Side-chain substitutions in a minibinder against NinG

The starting design was a helical minibinder of 92 residues, modelled against the recombination protein NinG from Enterobacteriaceae, or possibly one domain of it.

Target sequence: KIQKLALKPRSYWIKQAQQAVHAFIRERDRDLPCISCGTIFTSAQWDAGHYRTTAAAPQLRFDERNIHKQCVVCNQHKSGNLVPYRVELISRIGQEAVEEIES

Starting binder sequence: DELLKARAEALVATLMYQFSIPPELDDEQMISALQRLLRVVYEGDEEEKERFREYVIEKFGEENYRAIRRVLMRVLEDEDLRKLVEELLEER

In silico complex, binder last:
Amino acid sequence: KIQKLALKPRSYWIKQAQQAVHAFIRERDRDLPCISCGTIFTSAQWDAGHYRTTAAAPQLRFDERNIHKQCVVCNQHKSGNLVPYRVELISRIGQEAVEEIES
Amino acid sequence: DELLKARAEALVATLMYQFSIPPELDDEQMISALQRLLRVVYEGDEEEKERFREYVIEKFGEENYRAIRRVLMRVLEDEDLRKLVEELLEER
């Protein structure tokens, strides 16, 4: 029992990283519109939308280039709305960085 | 500022997650390893840096090494960010 308390599970560290990264994204993108559709208003809270999914690119799960403020409609109801996402992502982080996270 | 602090906390939490992938280290050991890692990256000679690369690849694999390296490069870009990261590790 004591040994289990000394070694925290991977899910604990995932939760800690997710919370901290999302707090950073919220602050970084506070004054930016939805990355994919450009709306500045939503009746729901904002999502931290991933460009590459964790399933496709597990190494990018907490990469700040891969996560941006996105409205619920785009993220949850348009499967991330990735074509216009990419267009705006290039504007924010540059073509080279986008190509790198796609490789 | 608040953005820089939030970034430092995100980078530390990401590094802690990355060091937890093989479940060999407890919290204290991970903090010590990260502190040593930052010293090596900031002040280490080429031999120390190469030994670190070999160790990380052996323990975590090549893909995880690249992810860790990418986070470290972000920390090195800004001295104020590095100081905040070091302070956060000391507080833990």

The binder's first helix lay along a helical face of the target. Binder L3, A6, R7 and A10 gathered around target F24, and R7 also formed a salt bridge with target E64. Further along, binder M16, Y17 and S20 met target W13, with Y17 extending to target R10, I14 and F62. From helix 2, binder D27 and M30 also touched that tryptophan, and D27 paired with target K8. In helix 4, binder R70 and R74 paired with target D63 but lay near the positive target R65.

All structures and effects described here came from computation, and none from experiment. Each candidate was built from the working design, meaning the best one so far, and compared with it. Substitutions always refer to the binder.

1. The first candidate combined R7→K, L11→N and Y17→I in helix 1, and predicted binding was far weaker. No reliable bound arrangement emerged, so the new contacts could not be read. Binder L11 had only grazed target E64, but R7 had linked target F24 and E64, and Y17 had spanned target R10, W13, I14 and F62. A short, branched isoleucine probably could not cover the same surface as the ring, though any of the substitutions may have contributed. The starting design stayed in place.

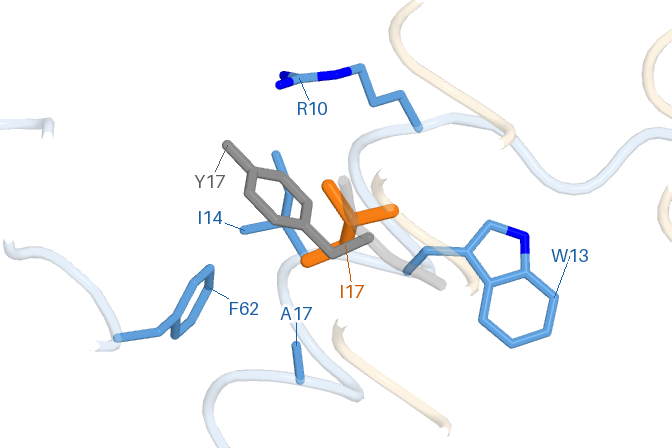
Y17→I is shown with target R10, W13, I14, A17 and F62, with the old side chain gray, the new one orange and target residues blue. Here and below, any dashes link polar atoms that lie close in one sampled model; only those that persist from model to model count as bonds in the text.

2. With L25→R and D26→E in the loop before helix 2, and M30→V in that helix, computed binding went down sharply. Both loop residues had brushed target L7 and M30 had rested on target W13, but none of the replacements kept a stable contact. Binder D27 also lost its hold on target K8 and W13. Valine may have been too short, or the altered loop may have shifted the segment. None was kept.

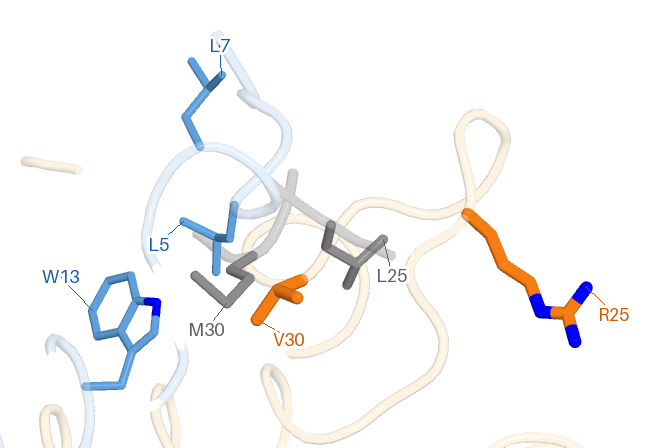
M30→V and L25→R are shown with target L5, L7 and W13.

3. Carrying E2→K in helix 1 and V41→Y in helix 2, this candidate outperformed the starting design in silico. The glutamate had barely reached target E27, whereas lysine lay against it and formed a salt bridge, despite the nearby positive target R30. Binder R70 also gained a salt bridge with target E100. Position 41 stayed off the interface. The charge reversal was a plausible contributor, but was not tested apart from the tyrosine. This became the working design.

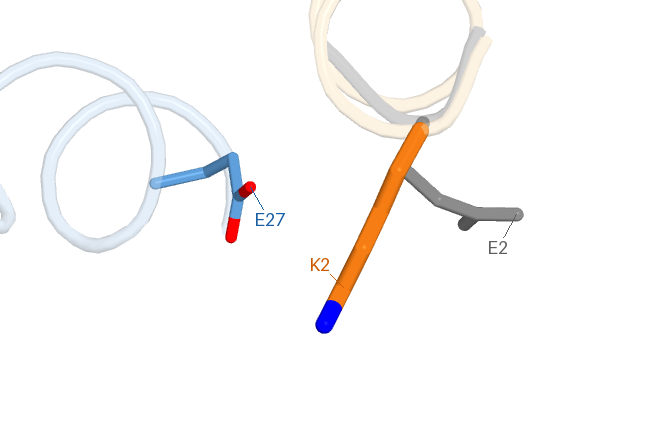
E2→K is shown beside target E27.

4. Predicted binding was weaker after P22→D in the loop, R74→F in helix 4 and E90→D in helix 5. In the working design, R74 had formed a salt bridge with target E64 while lying near target R65. Phenylalanine still touched E64 but removed both attraction and repulsion, and binder A10 lost contact with target F24. Positions 22 and 90 had no lasting target contact, although removing a proline can loosen a loop. The cause was unresolved, and the candidate was dropped.

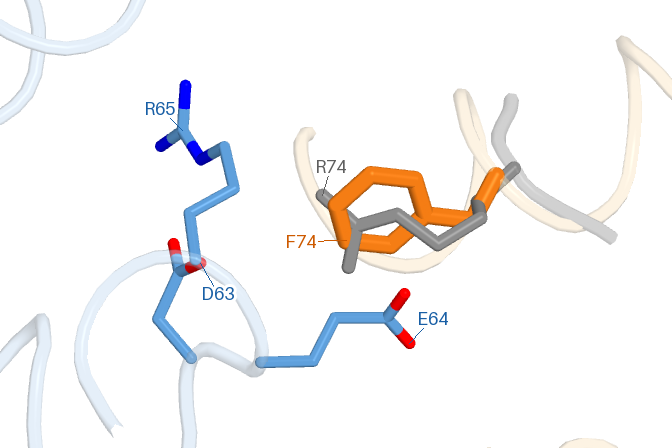
R74→F is shown with target D63, E64 and R65.

5. The combination of I21→S at the end of helix 1, K49→R in helix 3 and A67→K in helix 4 underperformed in silico. I21 had lain against target R10 and hydrogen-bonded to it through the backbone. Serine offered a hydrogen bond without the packing, and binder Y17 gained another to R10. K67 reached target Q59 more fully than alanine had, position 49 remained clear of the target, and helix 4 lost packing on target E64 and R65. The added polar contacts apparently did not repay the lost packing, and nothing was retained.

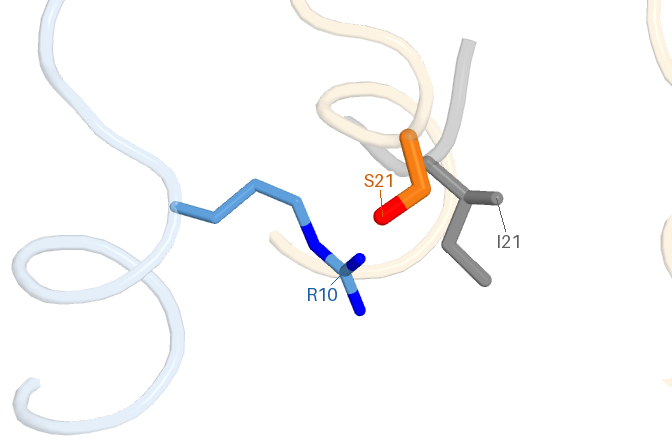
I21→S is shown beside target R10.

6. Introducing K2→E and L3→R at the start of helix 1 left computed binding about the same. Position 2 exchanged its salt bridge with target E27 for a like-charge approach. Leucine had touched target F24, E27 and R28, while arginine touched only R28. This end of the helix therefore seemed tolerant, which cast doubt on the salt bridge as the explanation for candidate 3. The working design kept K2 and L3.

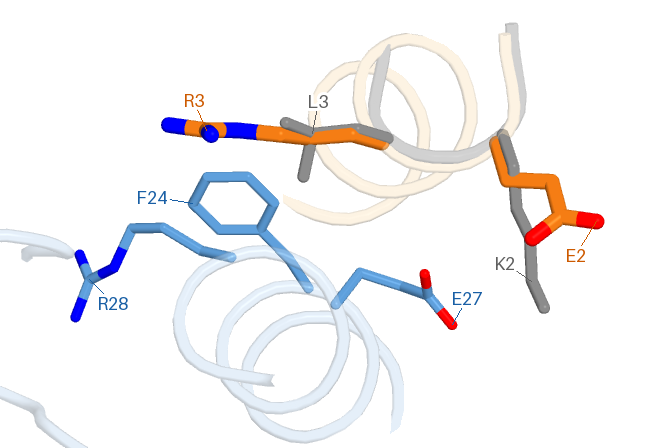
L3→R and K2→E are shown with target F24, E27 and R28.

7. When A10→G and Y17→H in helix 1 joined M30→R in helix 2, predicted binding was much weaker. Alanine had fitted against target A20, V21 and F24, but glycine only skimmed the first two. Histidine kept target W13, I14 and F62 while missing R10, and arginine hardly touched the W13 that methionine had covered. Helix 4 also lost packing. Thinner nonpolar contact and glycine's poor helix propensity were both plausible causes. The candidate was discarded.

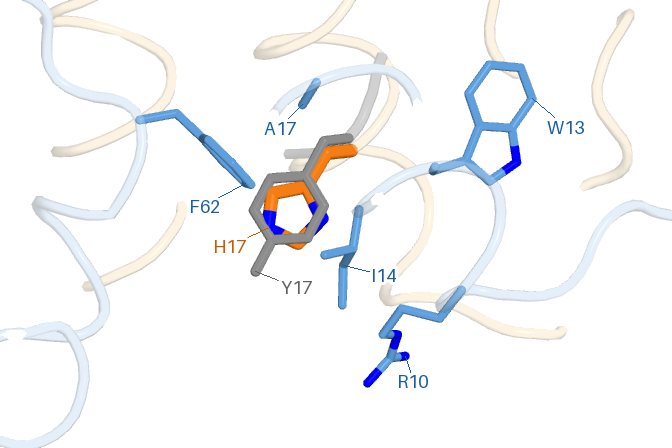
Y17→H is shown with target R10, W13, I14, A17 and F62.

8. Computed binding went down with E9→R and M16→R, both in helix 1. Position 9 only grazed target A20 in either form, and arginine at 16 still lay on target W13. Elsewhere, binder D27 lost contact with W13 and R74 its packing on target E64, although R70 paired with target D63. Extra positive charge may have suited a region bearing target K8 and R10 poorly, but the local contacts gave no clear answer. Neither arginine was kept.

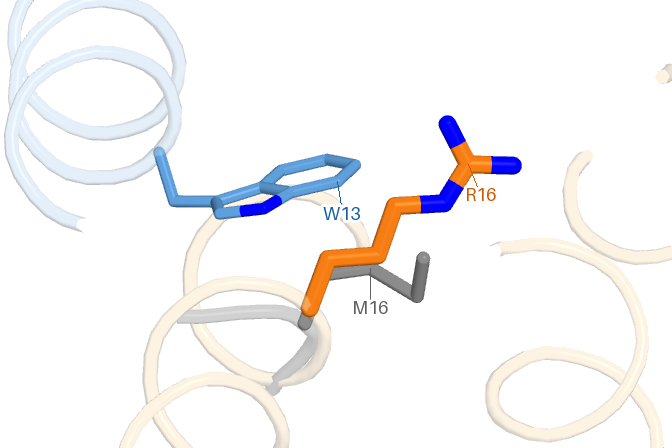
M16→R is shown beside target W13.

9. The pair K2→H in helix 1 and N64→Q in helix 4 performed about equally to the working design in silico. Histidine stayed against target E27 without lysine's salt bridge or its closeness to target R30. Position 64 remained off the interface, and binder Y17 lost its packing on target R10. Again, the salt bridge at position 2 seemed dispensable. The working design was unchanged.

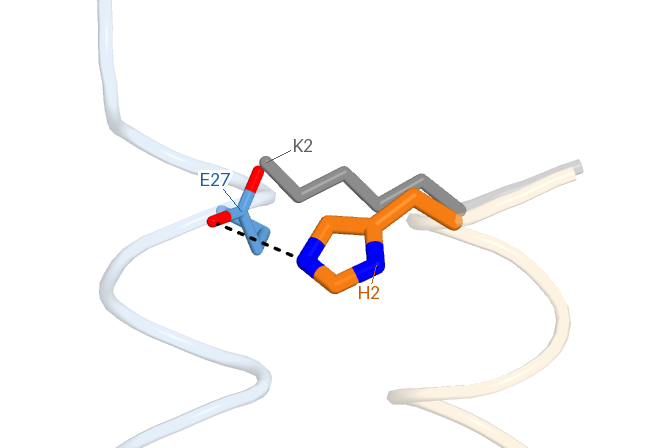
K2→H is shown beside target E27.

10. With Y17→L and S20→D in helix 1 and E63→Q in helix 4, the candidate underperformed badly in silico. Leucine touched target W13, I14 and F62 but not R10. Aspartate barely met target R10 and W13, where serine had packed on the tryptophan. Glutamine lost the hydrogen bond and close fit that E63 had with target Q59. Every replacement of Y17 had now accompanied a large predicted loss, suggesting that its broad ring mattered, though it was never changed alone. These substitutions were dropped.

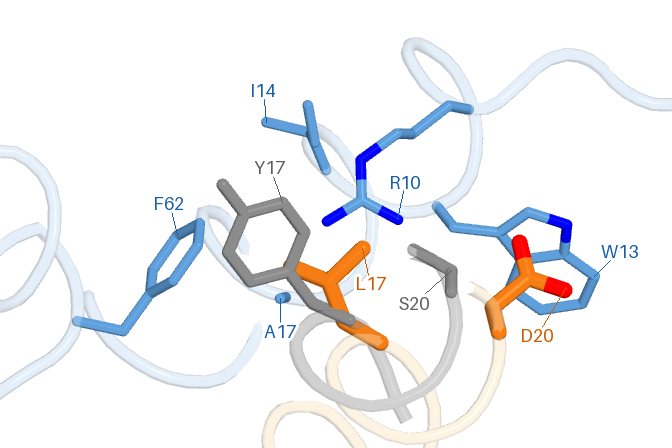
Y17→L and S20→D are shown with target R10, W13, I14, A17 and F62.

11. Predicted binding was stronger with R39→E in helix 2, F60→M in helix 3 and R74→F in helix 4. Positions 39 and 60 made no stable target contact before or after. Phenylalanine gave up the salt bridge with target E64 but lay against both E64 and R65, without arginine's repulsion from the latter. A neutral ring could suit such mixed charges, yet it had also appeared in the poorer candidate 4, so the accompanying substitutions evidently mattered. All three entered the working design.

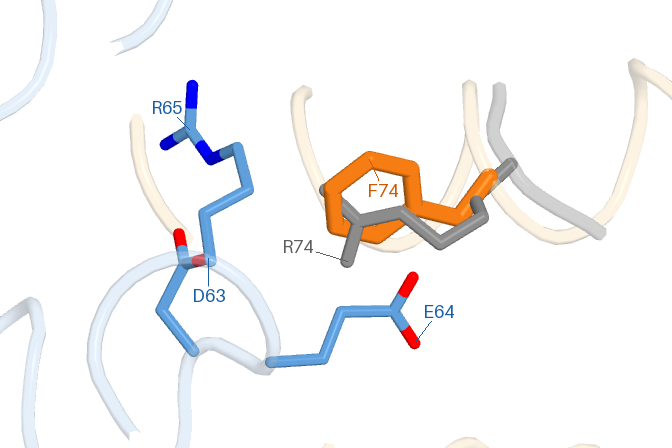
R74→F is shown with target D63, E64 and R65.

12. Computed binding fell steeply on combining A13→P and I21→V in helix 1 with R70→F in helix 4. No trustworthy bound arrangement was found. Binder A13 had sat against target A17, I21 against target R10, and R70 had touched target R65 and paired with target E100. Proline lacks the backbone hydrogen that a helix needs, so distortion of the main binding helix was a likely but unisolated cause. The candidate was set aside.

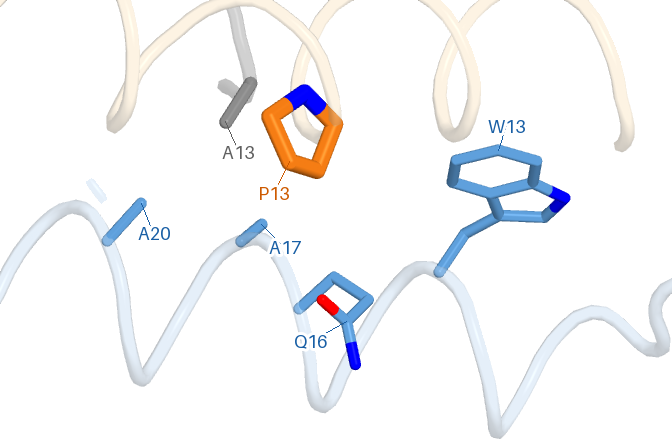
A13→P is shown with target W13, Q16, A17 and A20.

13. A candidate bearing E9→R and I21→A in helix 1 and F74→G in helix 4 underperformed in silico. Position 9 still only brushed target A20. Alanine scarcely reached target R10, glycine lost the ring's contacts with target E64 and R65, and binder R70 lost its salt bridge with target E100. Binder Y17 and S20 gained hydrogen bonds to R10, but as in candidate 5, these seemingly could not make up for lost packing. The working design stood.

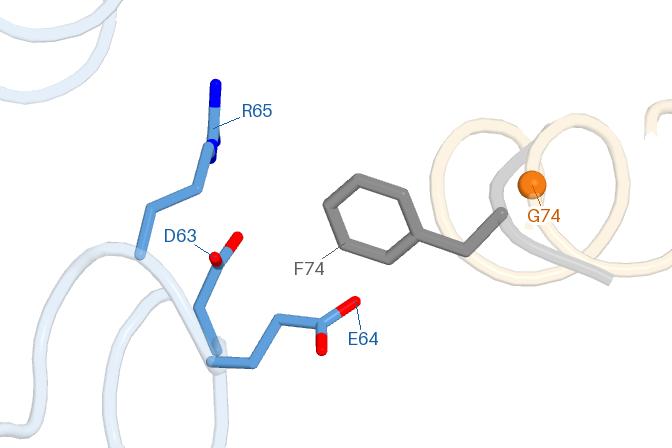
F74→G is shown with target D63, E64 and R65.

14. After A6→M and S20→W in helix 1 and E63→H in helix 4, predicted binding was weaker. Methionine extended from target F24 to A23 and E27. Tryptophan added target P9 and R10 to the W13 contact and hydrogen-bonded to the backbone of target K8, and binder Y17 bonded to R10. However, histidine touched target Q59 without a hydrogen bond, and binder I21 lost its backbone bond to R10. The bulkier side chains may have disturbed the fit while enlarging the contact area. None was carried forward.

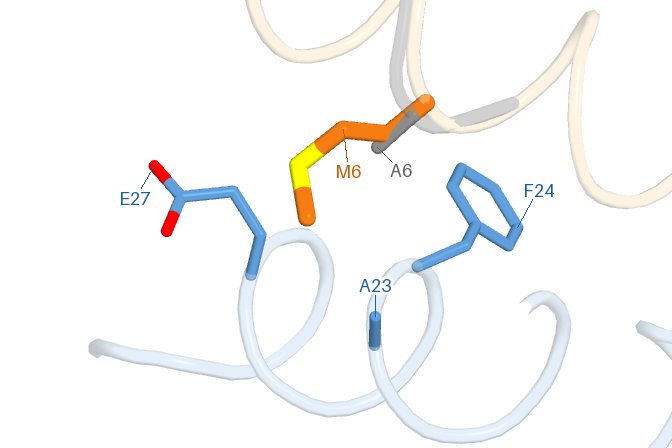
A6→M is shown with target A23, F24 and E27.

15. S20→L in helix 1 and P23→E in the following loop sent computed binding far down. Leucine touched target W13 as serine had, while glutamate lost proline's light contact with target L7. Binder Y17 no longer packed on target R10, and I21 lost its backbone bond there. A branched side chain or a more flexible loop may have displaced the end of the helix. Both were discarded.

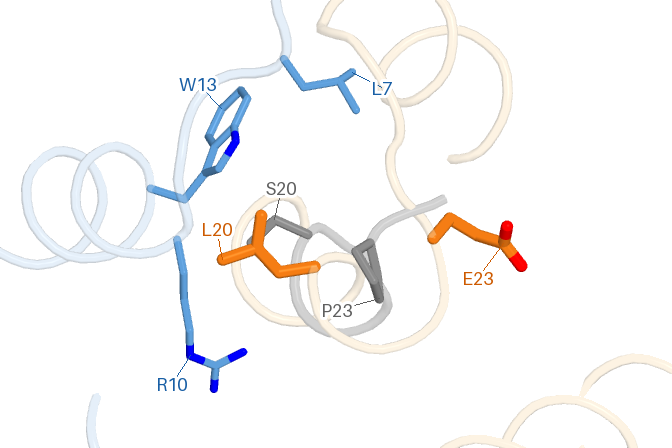
S20→L and P23→E are shown with target L7, R10 and W13.

16. With S20→Q in helix 1, P23→A in the loop and E63→Y in helix 4, predicted binding was essentially unchanged. Glutamine kept target W13 and added R10, alanine brushed target L7 as proline had, and tyrosine lay on target Q59 without glutamate's hydrogen bond. Neither that bond nor the proline appeared essential, and position 20 seemed able to accept a longer neutral polar side chain. The working design was retained.

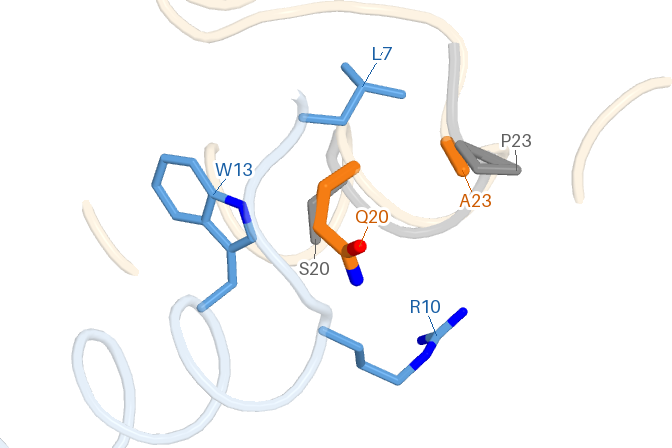
S20→Q and P23→A are shown with target L7, R10 and W13.

The best design overall was candidate 11, which carried E2→K, R39→E, V41→Y, F60→M and R74→F. It outperformed the starting design in silico, and its interface was predicted with confidence.

Final binder sequence: DKLLKARAEALVATLMYQFSIPPELDDEQMISALQRLLEVYYEGDEEEKERFREYVIEKMGEENYRAIRRVLMFVLEDEDLRKLVEELLEER

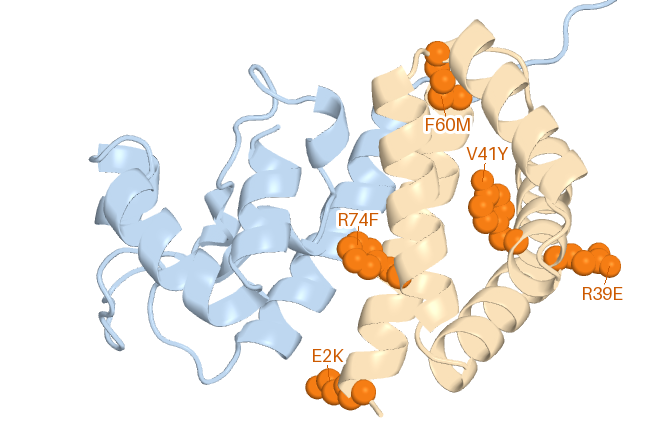
The whole final complex is shown with the target pale blue, the binder pale orange and side chains that differ from the start as orange spheres.

Because substitutions came in groups, the preferences at single positions remained inferences. The predictions favored an unbroken first helix, with alanines at binder positions 6, 10 and 13 fitting against the target face from A17 to F24, and R7 reaching target E64. Around target W13 and R10, they favored a broad tyrosine ring at binder position 17, isoleucine at 21, methionines at 16 and 30, and serine or glutamine at 20, with binder D27 paired to target K8. In helix 4, the best design placed R70 by target E100 and a phenylalanine against target E64 and R65, although the ring's benefit depended on context. Binder positions 2, 3 and 63 allowed some variety.

The predictions argued against proline or glycine in the contacting helices, smaller side chains at 17 and 21, arginine at 9, 16 or 30, and acidic or bulky hydrophobic residues at 20. Overall, they favored preserving close packing around target W13, R10 and F24 over adding hydrogen bonds or bulk.